# Side-chain swaps in a minibinder against a bacterial guanylate cyclase domain-containing protein

The target was a bacterial guanylate cyclase domain-containing protein, and its sequence here may represent a single domain. The binding site spanned helices, strands and loops, mixing hydrophobic and charged side chains.

Target sequence: MHTDDFKRKLTVAFSADAVGYSRLMGDDETATVKTLEEYKQVMSDLILGHGGRVVDSTGDNLLGEFASVVDAVKCAVAVQNALRERNDGLCEQRRMLFRIGINLGDVIEKEGRIYGDGVNIAARLESLADPGGICVSKTVIDQIETKLPFSYEYLGKKRVKKHRKNHSLLQGAF

Starting minibinder: MKRRYYGGGSPEENELMDEFFAKLKEAIKKHPGKEVTLEDVEAEFEPNHPALKIMYKYFDKIQPAQIKLKNQ

Predicted complex (target, then binder):
């Protein structure tokens, strides 16, 4: 075996990143670390509660893994709702918003850690998400579009110039 | 800048993935109001750019969407 006992699997990577962390640290280092620790605990509890696991929680990043795409997406929504509630109790300058990226893809697992393009894509998808938002890959949408009542907006909003009727290519409801 | 890599790719492959996502972002900006196509992203690259093979490998899997959270 040249793979050093790596296990290949298809999994759901859940990647989260705090927005504007350097500015928050610059404004108030102690408050930022306290909020970060609290919010990472909220996320970790919800990940476990939705059947996922926390793989890595270093710095202002959090990486989770799920076996179920549906569970990962429900978890991401629950996380953003829970963090919004906590942020509502803070003044605007102290609010800490996370971006979440979710991808279903192939990874290599060793000693509880996951590696590879499947997880690296999830980390990059978070950079495309709005602050407080959730960005998902096509592989995730394909698994959930008929199962969950969430709305999806493809990036690149359609510009509509019709005088009779406004058409949107993106719709749906939670 | 400080994008974490979770292994599984060479440093070169990770740089090419970063370039692909940068071009994807540019294509999104240039095509407001519609889904970005493979051709839209391809047009952002110089001919034969090394990241094109990353784009061809991953575009159909990635095509990102944002979940809209209703007023909860």
């Amino acid at each position: 075996m040249h793979t050093d006992d790596f296990k290949r699997k298809l999994t759901v990577a859940f990647s989260a990143d705090a927005v504007g962390y350097s500015r928050l640290m610059g404004d108030d280092e102690t408050a930022t670390v306290k909020t970060l620790e609290e919010y990472k605990q909220v996320m970790s509890d919800l990940i476990l509660g939705h059947g996922g696991r926390v793989v890595d929680s270093t710095g202002d990043n959090l990486l989770g893994e799920f076996a179920s795409v549906v569970d990962a997406v429900k978890c991401a929504v629950a996380v953003q709702n829970a963090l919004r509630e906590r942020n509502d109790g803070l003044c605007e300058q102290r609010r800490m918003l996370f971006r979440i990226g979710i991808n279903l893809g192939d990874v290599i697992e060793k000693e509880g850690r996951i590696y590879g393009d499947g997880v690296n894509i999830a980390a990059r998808l978070e950079s495309l998400a709005d602050p407080g938002g959730i960005c998902v890959s096509k592989t995730v949408i394909d698994q959930i579009e008929t199962k969950l009542p969430f709305s999806y907006e493809y990036l690149g909003k359609k510009r509509v110039k019709k005088h009779r009727k406004n058409h949107s290519l993106l719709q749906g409801a939670f | 800048m400080k994008r974490r890599y979770y292994g599984g790719g060479s440093p070169e492959e990770n740089e090419l993935m970063d370039e692909f996502f940068a071009k994807l972002k540019e294509a999104i900006k240039k095509h407001p109001g519609k889904e970005v196509t493979l051709e839209d992203v391809e047009a952002e690259f110089e001919p034969n750019h090394p990241a094109l093979k990353i784009m061809y490998k991953y575009f159909d899997k990635i095509q990102p969407a944002q979940i809209k959270l209703k007023n909860q």

The structures and binding effects described here, however plausible, were all computed rather than measured.

Each step changed the working design, meaning the best binder so far. The binder had 72 residues, so higher numbers always belong to the target, and lower ones to the binder unless stated otherwise.

## Step 1: p.Gly8Gln

Gly8, in the binder's opening loop, only grazed target Gly116. In short, the swap likely left binding unchanged. Glutamine lay against Asp117 and hydrogen-bonded to Asn120, but Gly7 lost its backbone bond to Asn120, suggesting an even trade. The starting sequence remained the working design.

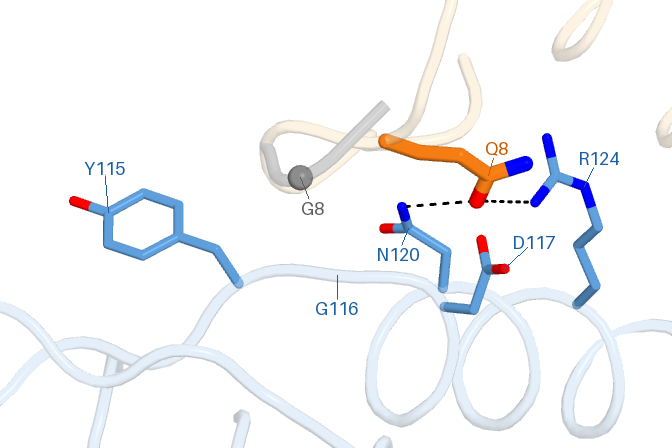
The p.Gly8Gln swap, with the old residue in gray, the new in orange and target residues including Gly116, Asp117 and Asn120 in blue. Dashes in these pictures mark polar contacts in a single prediction; some don't hold up in repeat predictions, and the text doesn't count them.

## Step 2: p.Phe21Val + p.Leu69Asn

Phe21, in the first helix, rested on target Arg124 and Leu128, while Leu69, in the tail, met Val77 and Gln80. In predicted binding, the pair was a setback and was dropped. No reliable bound arrangement emerged, so the loss of hydrophobic surface is only a possible explanation.

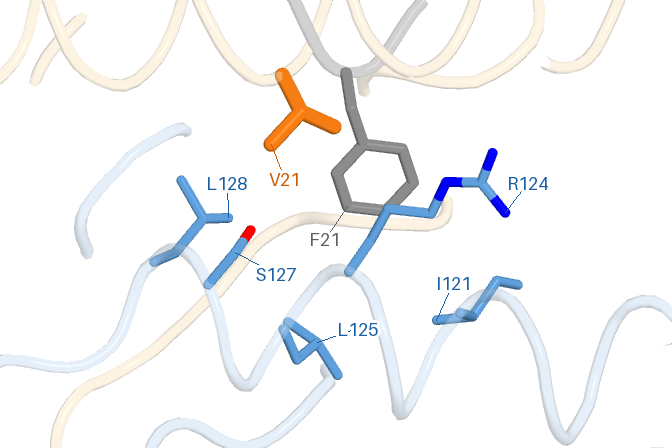
The p.Phe21Val swap beside target Ile121, Arg124 and Leu128.

## Step 3: p.Ile62Phe

Ile62, in the third helix, touched target Ile121 and shared a backbone hydrogen bond with Lys138. The swap made the modelled interaction neither stronger nor weaker. Phenylalanine still reached Ile121, and the backbone bond passed to neighboring Gln63. The position apparently tolerated a larger hydrophobic group without profiting from it, and isoleucine stayed.

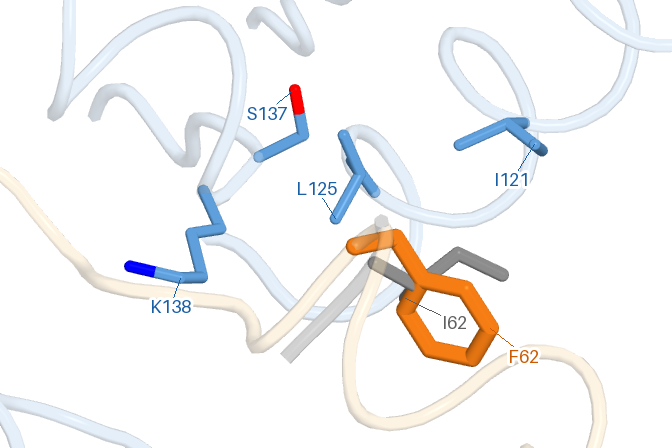
The p.Ile62Phe swap near target Ile121 and Lys138.

## Step 4: p.Arg4Glu + p.Ile67Val

Loop residue Arg4 touched target Asn61. Ile67, in the binder's strand, paired its backbone with Ile134 and nestled among Ile134, Val136 and Phe150. These swaps did not appreciably alter the predicted association and were not kept.

Glu4 had no lasting contact, whereas valine preserved isoleucine's partners and added Tyr152. Lys68 also gained a salt bridge to Glu153. Being branched and nonpolar, valine probably served as a close substitute.

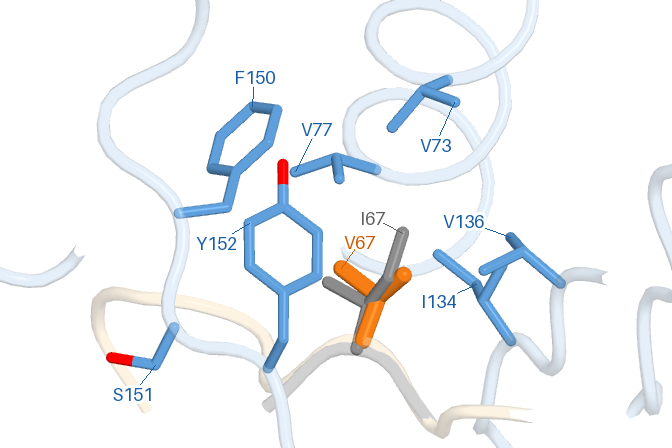
The p.Ile67Val swap among target Ile134, Val136, Phe150 and Tyr152.

## Step 5: p.Glu13Tyr + p.Gln63Ile

Glu13, in the first helix, had no stable target partner, and loop residue Gln63 leaned on Lys138. The verdict was likely better binding, and both swaps entered the working design.

Tyr13 hydrogen-bonded to Asp117, an acid that glutamate would tend to repel. Ile63 reached beyond Lys138 to Gly156 and Lys158, while Val36 gained a backbone bond to Leu155. Either improved charge compatibility or broader packing could have helped.

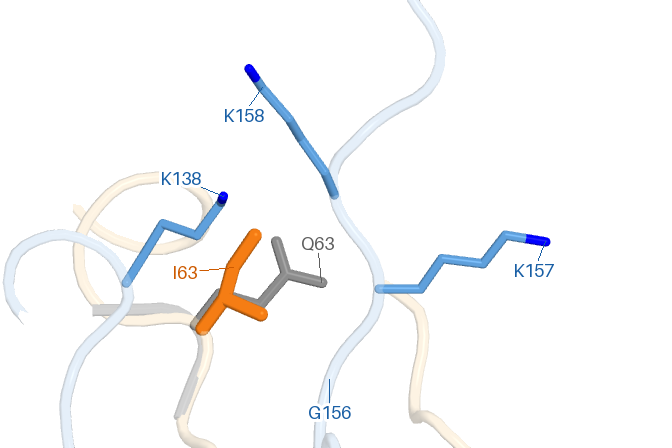
The p.Gln63Ile swap with target Lys138, Gly156 and Lys158.

## Step 6: p.Ile28Val + p.Leu38Val

Ile28, in the first helix, contacted target Leu155, and Leu38, in the second, contacted Arg159. For computed binding, the pair fell short of the working design and was discarded. Both valines kept those partners, but Tyr58 left Ile121 and Lys61 lost its backbone bond to Lys138. Shorter side chains may have changed how the helices sat.

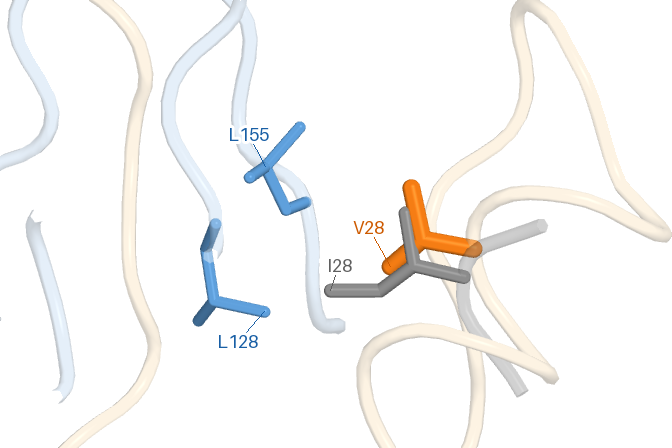
The p.Ile28Val swap near target Leu128 and Leu155.

## Step 7: p.Phe21Leu + p.Lys34Ile

Phe21 lay across target Arg124 and Leu128, while loop residue Lys34 brushed Tyr154 and Leu155. The swaps made the predicted interaction much weaker and were rejected. Leu21 kept Arg124 but lost Leu128, Ile34 found no regular partner, and contacts from the third helix slipped. Leucine perhaps fitted less well than the flat ring, though its effect was not isolated.

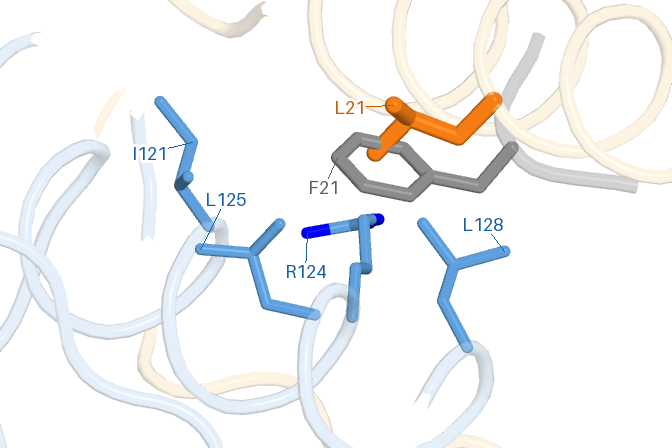
The p.Phe21Leu swap facing target Arg124 and Leu128.

## Step 8: p.Leu16Asp + p.Ala65Ser

Leu16, in the first helix, made no consistent target contact. Strand residue Ala65 paired its backbone with Val136 and touched Ile141 and Tyr154. Together, the swaps strengthened the predicted association, and both were carried forward.

Serine kept alanine's contacts, and Asp16 stayed unengaged. Elsewhere, Asp60 moved from Arg159 to Lys158 and Lys61 met Thr139. These contacts did not clearly explain the gain.

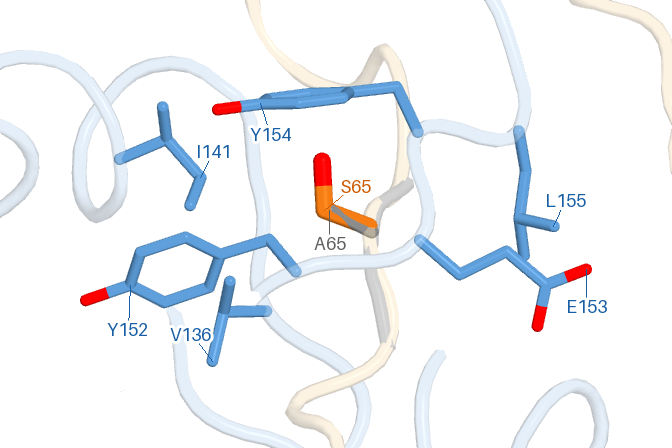
The p.Ala65Ser swap beside target Val136, Ile141 and Tyr154.

## Step 9: p.Ser65Trp + p.Leu69Trp

Ser65 sat against target Ile141 and Tyr154, and Leu69 against Val77 and Gln80. Put briefly, binding was likely worse, so the working design stood.

Both tryptophans added partners: Tyr152 and Glu153 for Trp65, and Ile134, Phe150 and Asn81 for Trp69. However, Leu24 lost Leu128 and Lys25 lost its bond to Ser127. Accommodating bulk in one region may have loosened another.

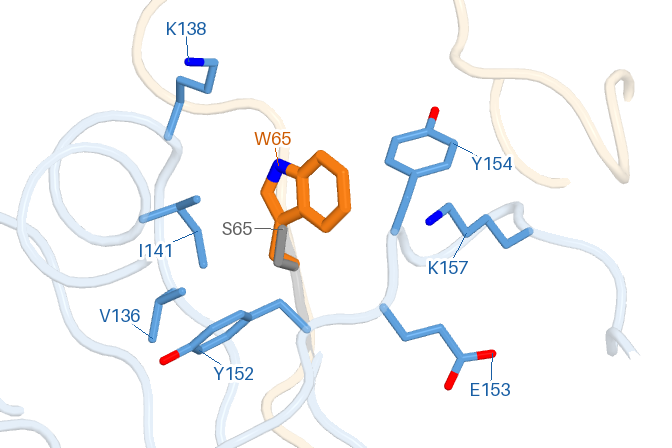
The p.Ser65Trp swap with target Ile141, Tyr152, Glu153 and Tyr154.

## Step 10: p.Phe59His + p.Ile63His

Phe59, in the third helix, skimmed target Lys157, while Ile63 contacted Lys138 and the Gly156–Lys158 loop. In expected binding, this was a large loss, and neither swap was kept.

His59 had no dependable contact, and His63 retained only packing against Lys138. Val36 also lost its backbone bonds to Leu155 and Lys157. The more polar rings probably supported this target loop poorly.

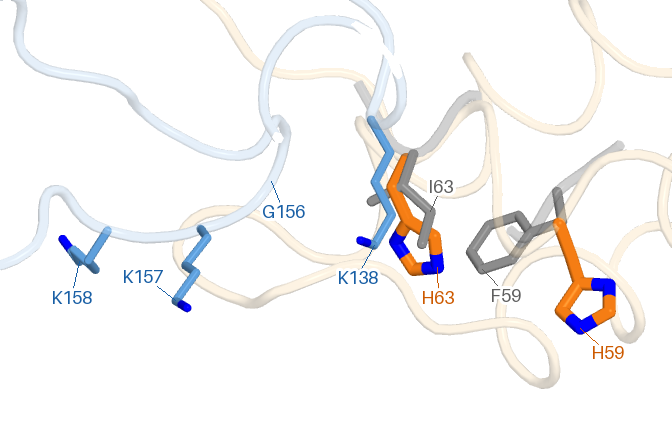
The p.Phe59His + p.Ile63His swaps near target Lys138, Gly156, Lys157 and Lys158.

## Step 11: p.Arg3Trp + p.Tyr58Pro

Arg3, in the opening loop, lightly touched target Arg124. Tyr58, in the third helix, hydrogen-bonded to Asp117 and rested on Ile121. The pair made the computed interaction far weaker and was set aside. The binder could not be placed with confidence. Proline removes tyrosine's ring and hydroxyl and tends to break helices, making it a suspect, although Trp3 may have contributed.

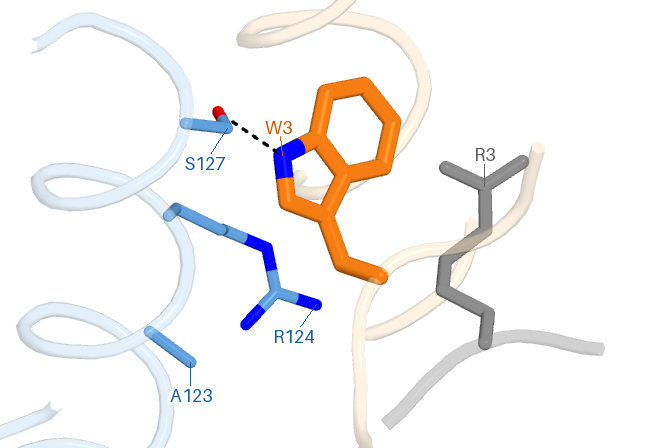
The p.Arg3Trp swap near target Ala123, Arg124 and Ser127.

## Step 12: p.Phe21Trp + p.Ile63Gln

Phe21 by now covered target Ile121, Arg124, Leu125 and Leu128, and Ile63 bridged Lys138 and Gly156–Lys158. The swaps sharply weakened the modelled association and were not adopted.

Trp21 kept the same partners, although Leu24 lost Leu128. Restoring Gln63 gave up the loop contacts and a backbone bond to Lys138. This suggested that isoleucine mattered, without excluding crowding by tryptophan.

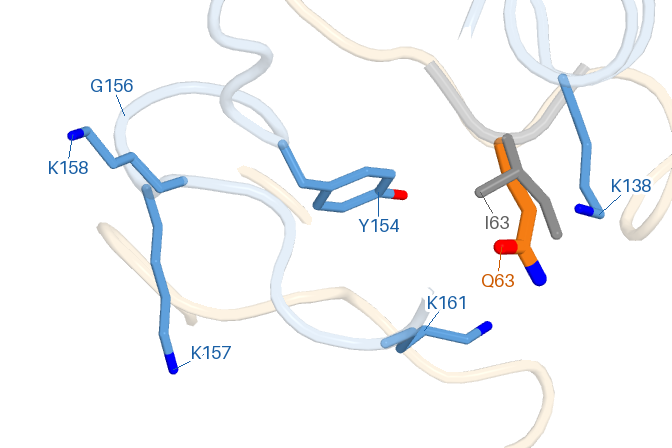
The p.Ile63Gln swap with target Lys138, Gly156, Lys157 and Lys158.

## Step 13: p.Met17Asp + p.Glu39Asp

Met17, in the first helix, just reached target Asp117 and Arg124. Glu39, in the second, formed a salt bridge with Arg159. The upshot was likely much worse binding, and the pair was dropped. No trustworthy complex emerged to show why. Asp17 might have repelled target Asp117, or the shorter Asp39 might have missed its partner.

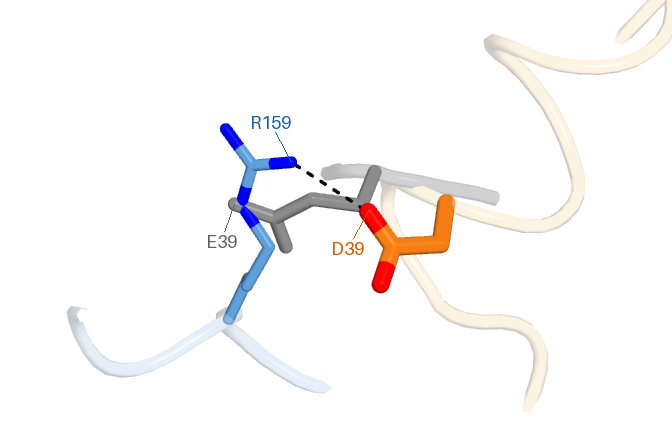
The p.Glu39Asp swap beside target Arg159.

## Step 14: p.Tyr5Lys + p.Ile67Thr

Loop residue Tyr5 lay on target Arg124, and Ile67 occupied the patch formed by Ile134, Val136, Phe150 and Tyr152. For predicted binding, this was a major step backward, leaving the working design unchanged.

Lys5 disengaged, Thr67 kept only glancing contacts, and the binder shifted. A hydroxyl probably suited the oily patch poorly, since similarly sized valine had held on there. Repulsion between Lys5 and Arg124 was also possible.

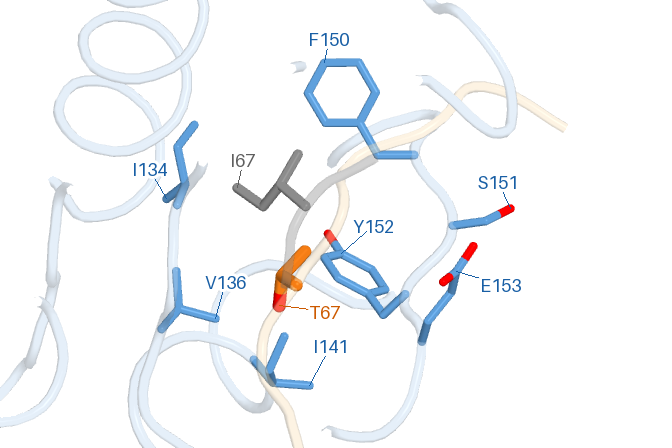
The p.Ile67Thr swap among target Ile134, Val136, Phe150 and Tyr152.

## Step 15: p.Gln66Arg

Strand residue Gln66 hydrogen-bonded to target Asp130 and paired its backbone with Glu153. The swap made the predicted interaction stronger and joined the working design.

Arginine gave up Asp130 but kept the backbone pairing, adding a salt bridge to Glu153, packing against Leu155 and a hydrogen bond to the backbone of Leu128. Farther away, Arg3 gained a salt bridge to target Asp17. Arginine's length and positive charge plausibly explained the benefit of this lone swap.

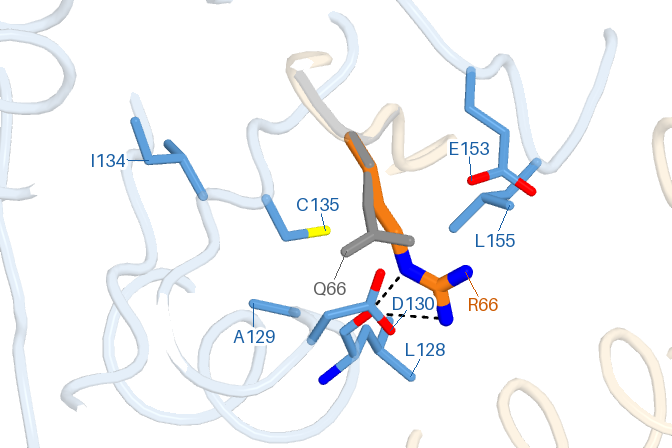
The p.Gln66Arg swap with target Leu128, Asp130, Glu153 and Leu155.

## Step 16: p.Glu35Tyr + p.Ile63Trp

Loop residue Glu35 touched target Tyr154, Gly156 and Lys157, while Ile63 met Lys138 and Gly156–Lys158. The pair greatly weakened the computed association and was discarded. Tyr35 kept its partners, Trp63 lost Lys158 and the backbone bond to Lys138, and Arg3 lost target Asp17. Two large rings may have crowded the same target loop.

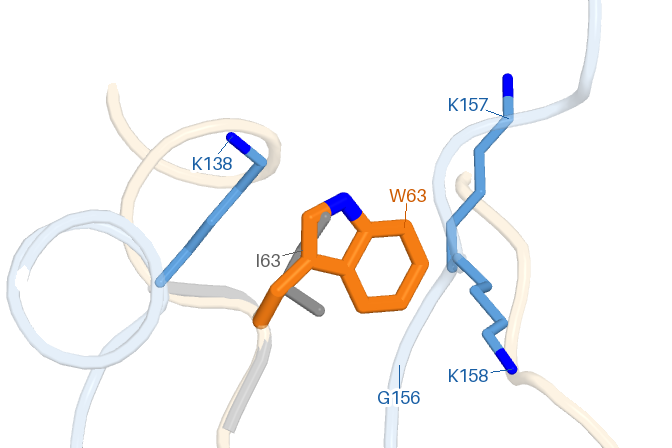
The p.Ile63Trp swap beside target Lys138, Gly156, Lys157 and Lys158.

## Step 17: p.Pro64Tyr + p.Asn71Gln

Pro64, just before the strand, nestled against target Leu128 and Leu155, and tail residue Asn71 grazed Arg84. In modelled binding, the pair fell far below the working design and was rejected.

Tyr64 kept a backbone bond to Leu155 but lay against Lys138 and Gly156 instead, while Gln71 had no lasting contact. Losing proline's compact, rigid ring seemed the likelier cause.

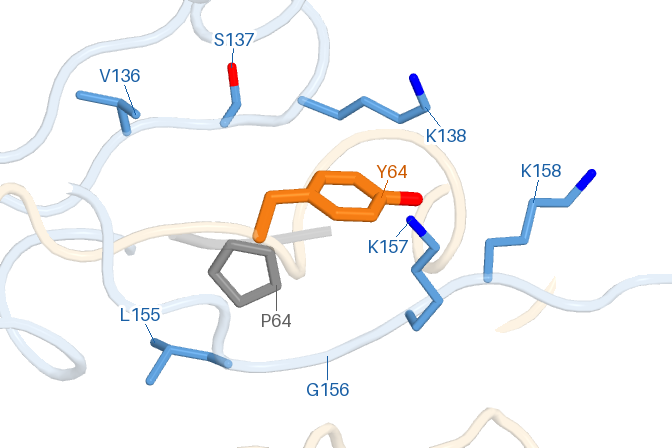
The p.Pro64Tyr swap near target Lys138, Leu155 and Gly156.

## Step 18: p.Val36Leu

Loop residue Val36 formed backbone hydrogen bonds with target Leu155 and Lys157. The swap made the predicted interaction much weaker, so valine stayed.

Leucine preserved those bonds, yet Ile62 lost its backbone bond to Lys138, Ile63 left Lys157, and Arg3 parted from target Asp17. The local contacts offered no explanation, though the longer side chain may have disturbed the binder's own packing.

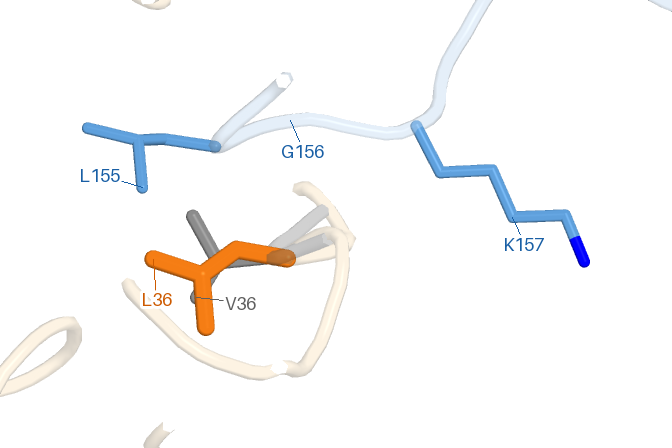
The p.Val36Leu swap alongside target Leu155, Gly156 and Lys157.

## The final design

The best design came from step 15 and carried p.Glu13Tyr + p.Leu16Asp + p.Gln63Ile + p.Ala65Ser + p.Gln66Arg. It was predicted to bind far better than the starting minibinder, with a confidently modelled interface.

Final sequence: MKRRYYGGGSPEYNEDMDEFFAKLKEAIKKHPGKEVTLEDVEAEFEPNHPALKIMYKYFDKIIPSRIKLKNQ

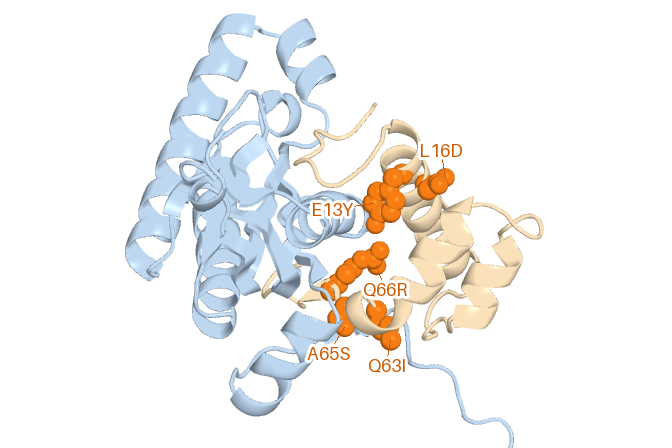
The final complex, with the target in pale blue, the binder in pale orange and side chains that differ from the start as orange spheres.

## What this target wants from a binder

The predictions favored a binder whose residues 63–68 hydrogen-bonded along the target's backbone while presenting closely fitted side chains. These were branched, nonpolar isoleucine at 63 against Lys138 and Gly156–Lys158, compact proline at 64, a small residue at 65, arginine at 66 for Glu153, and isoleucine or valine at 67 for the hydrophobic patch. Valine was preferred to leucine at 36, where the backbone gripped Leu155 and Lys157.

On the target's helical face, the favored design placed Phe21 over Ile121 and Leu128, a hydrophobic residue at 62 against Ile121, tyrosines at 13 and 58 toward Asp117, and acidic Asp18, which was never varied, opposite Arg124.

The predictions disfavored designs with polar or bulky replacements at 63, threonine at 67, proline in the third helix, or large rings at 64 and 65. Most of those swaps came in pairs, so the preferences at 36 and 66 had the cleanest support. Extra contacts at a swapped position did not ensure better predicted binding, especially when contacts elsewhere were lost.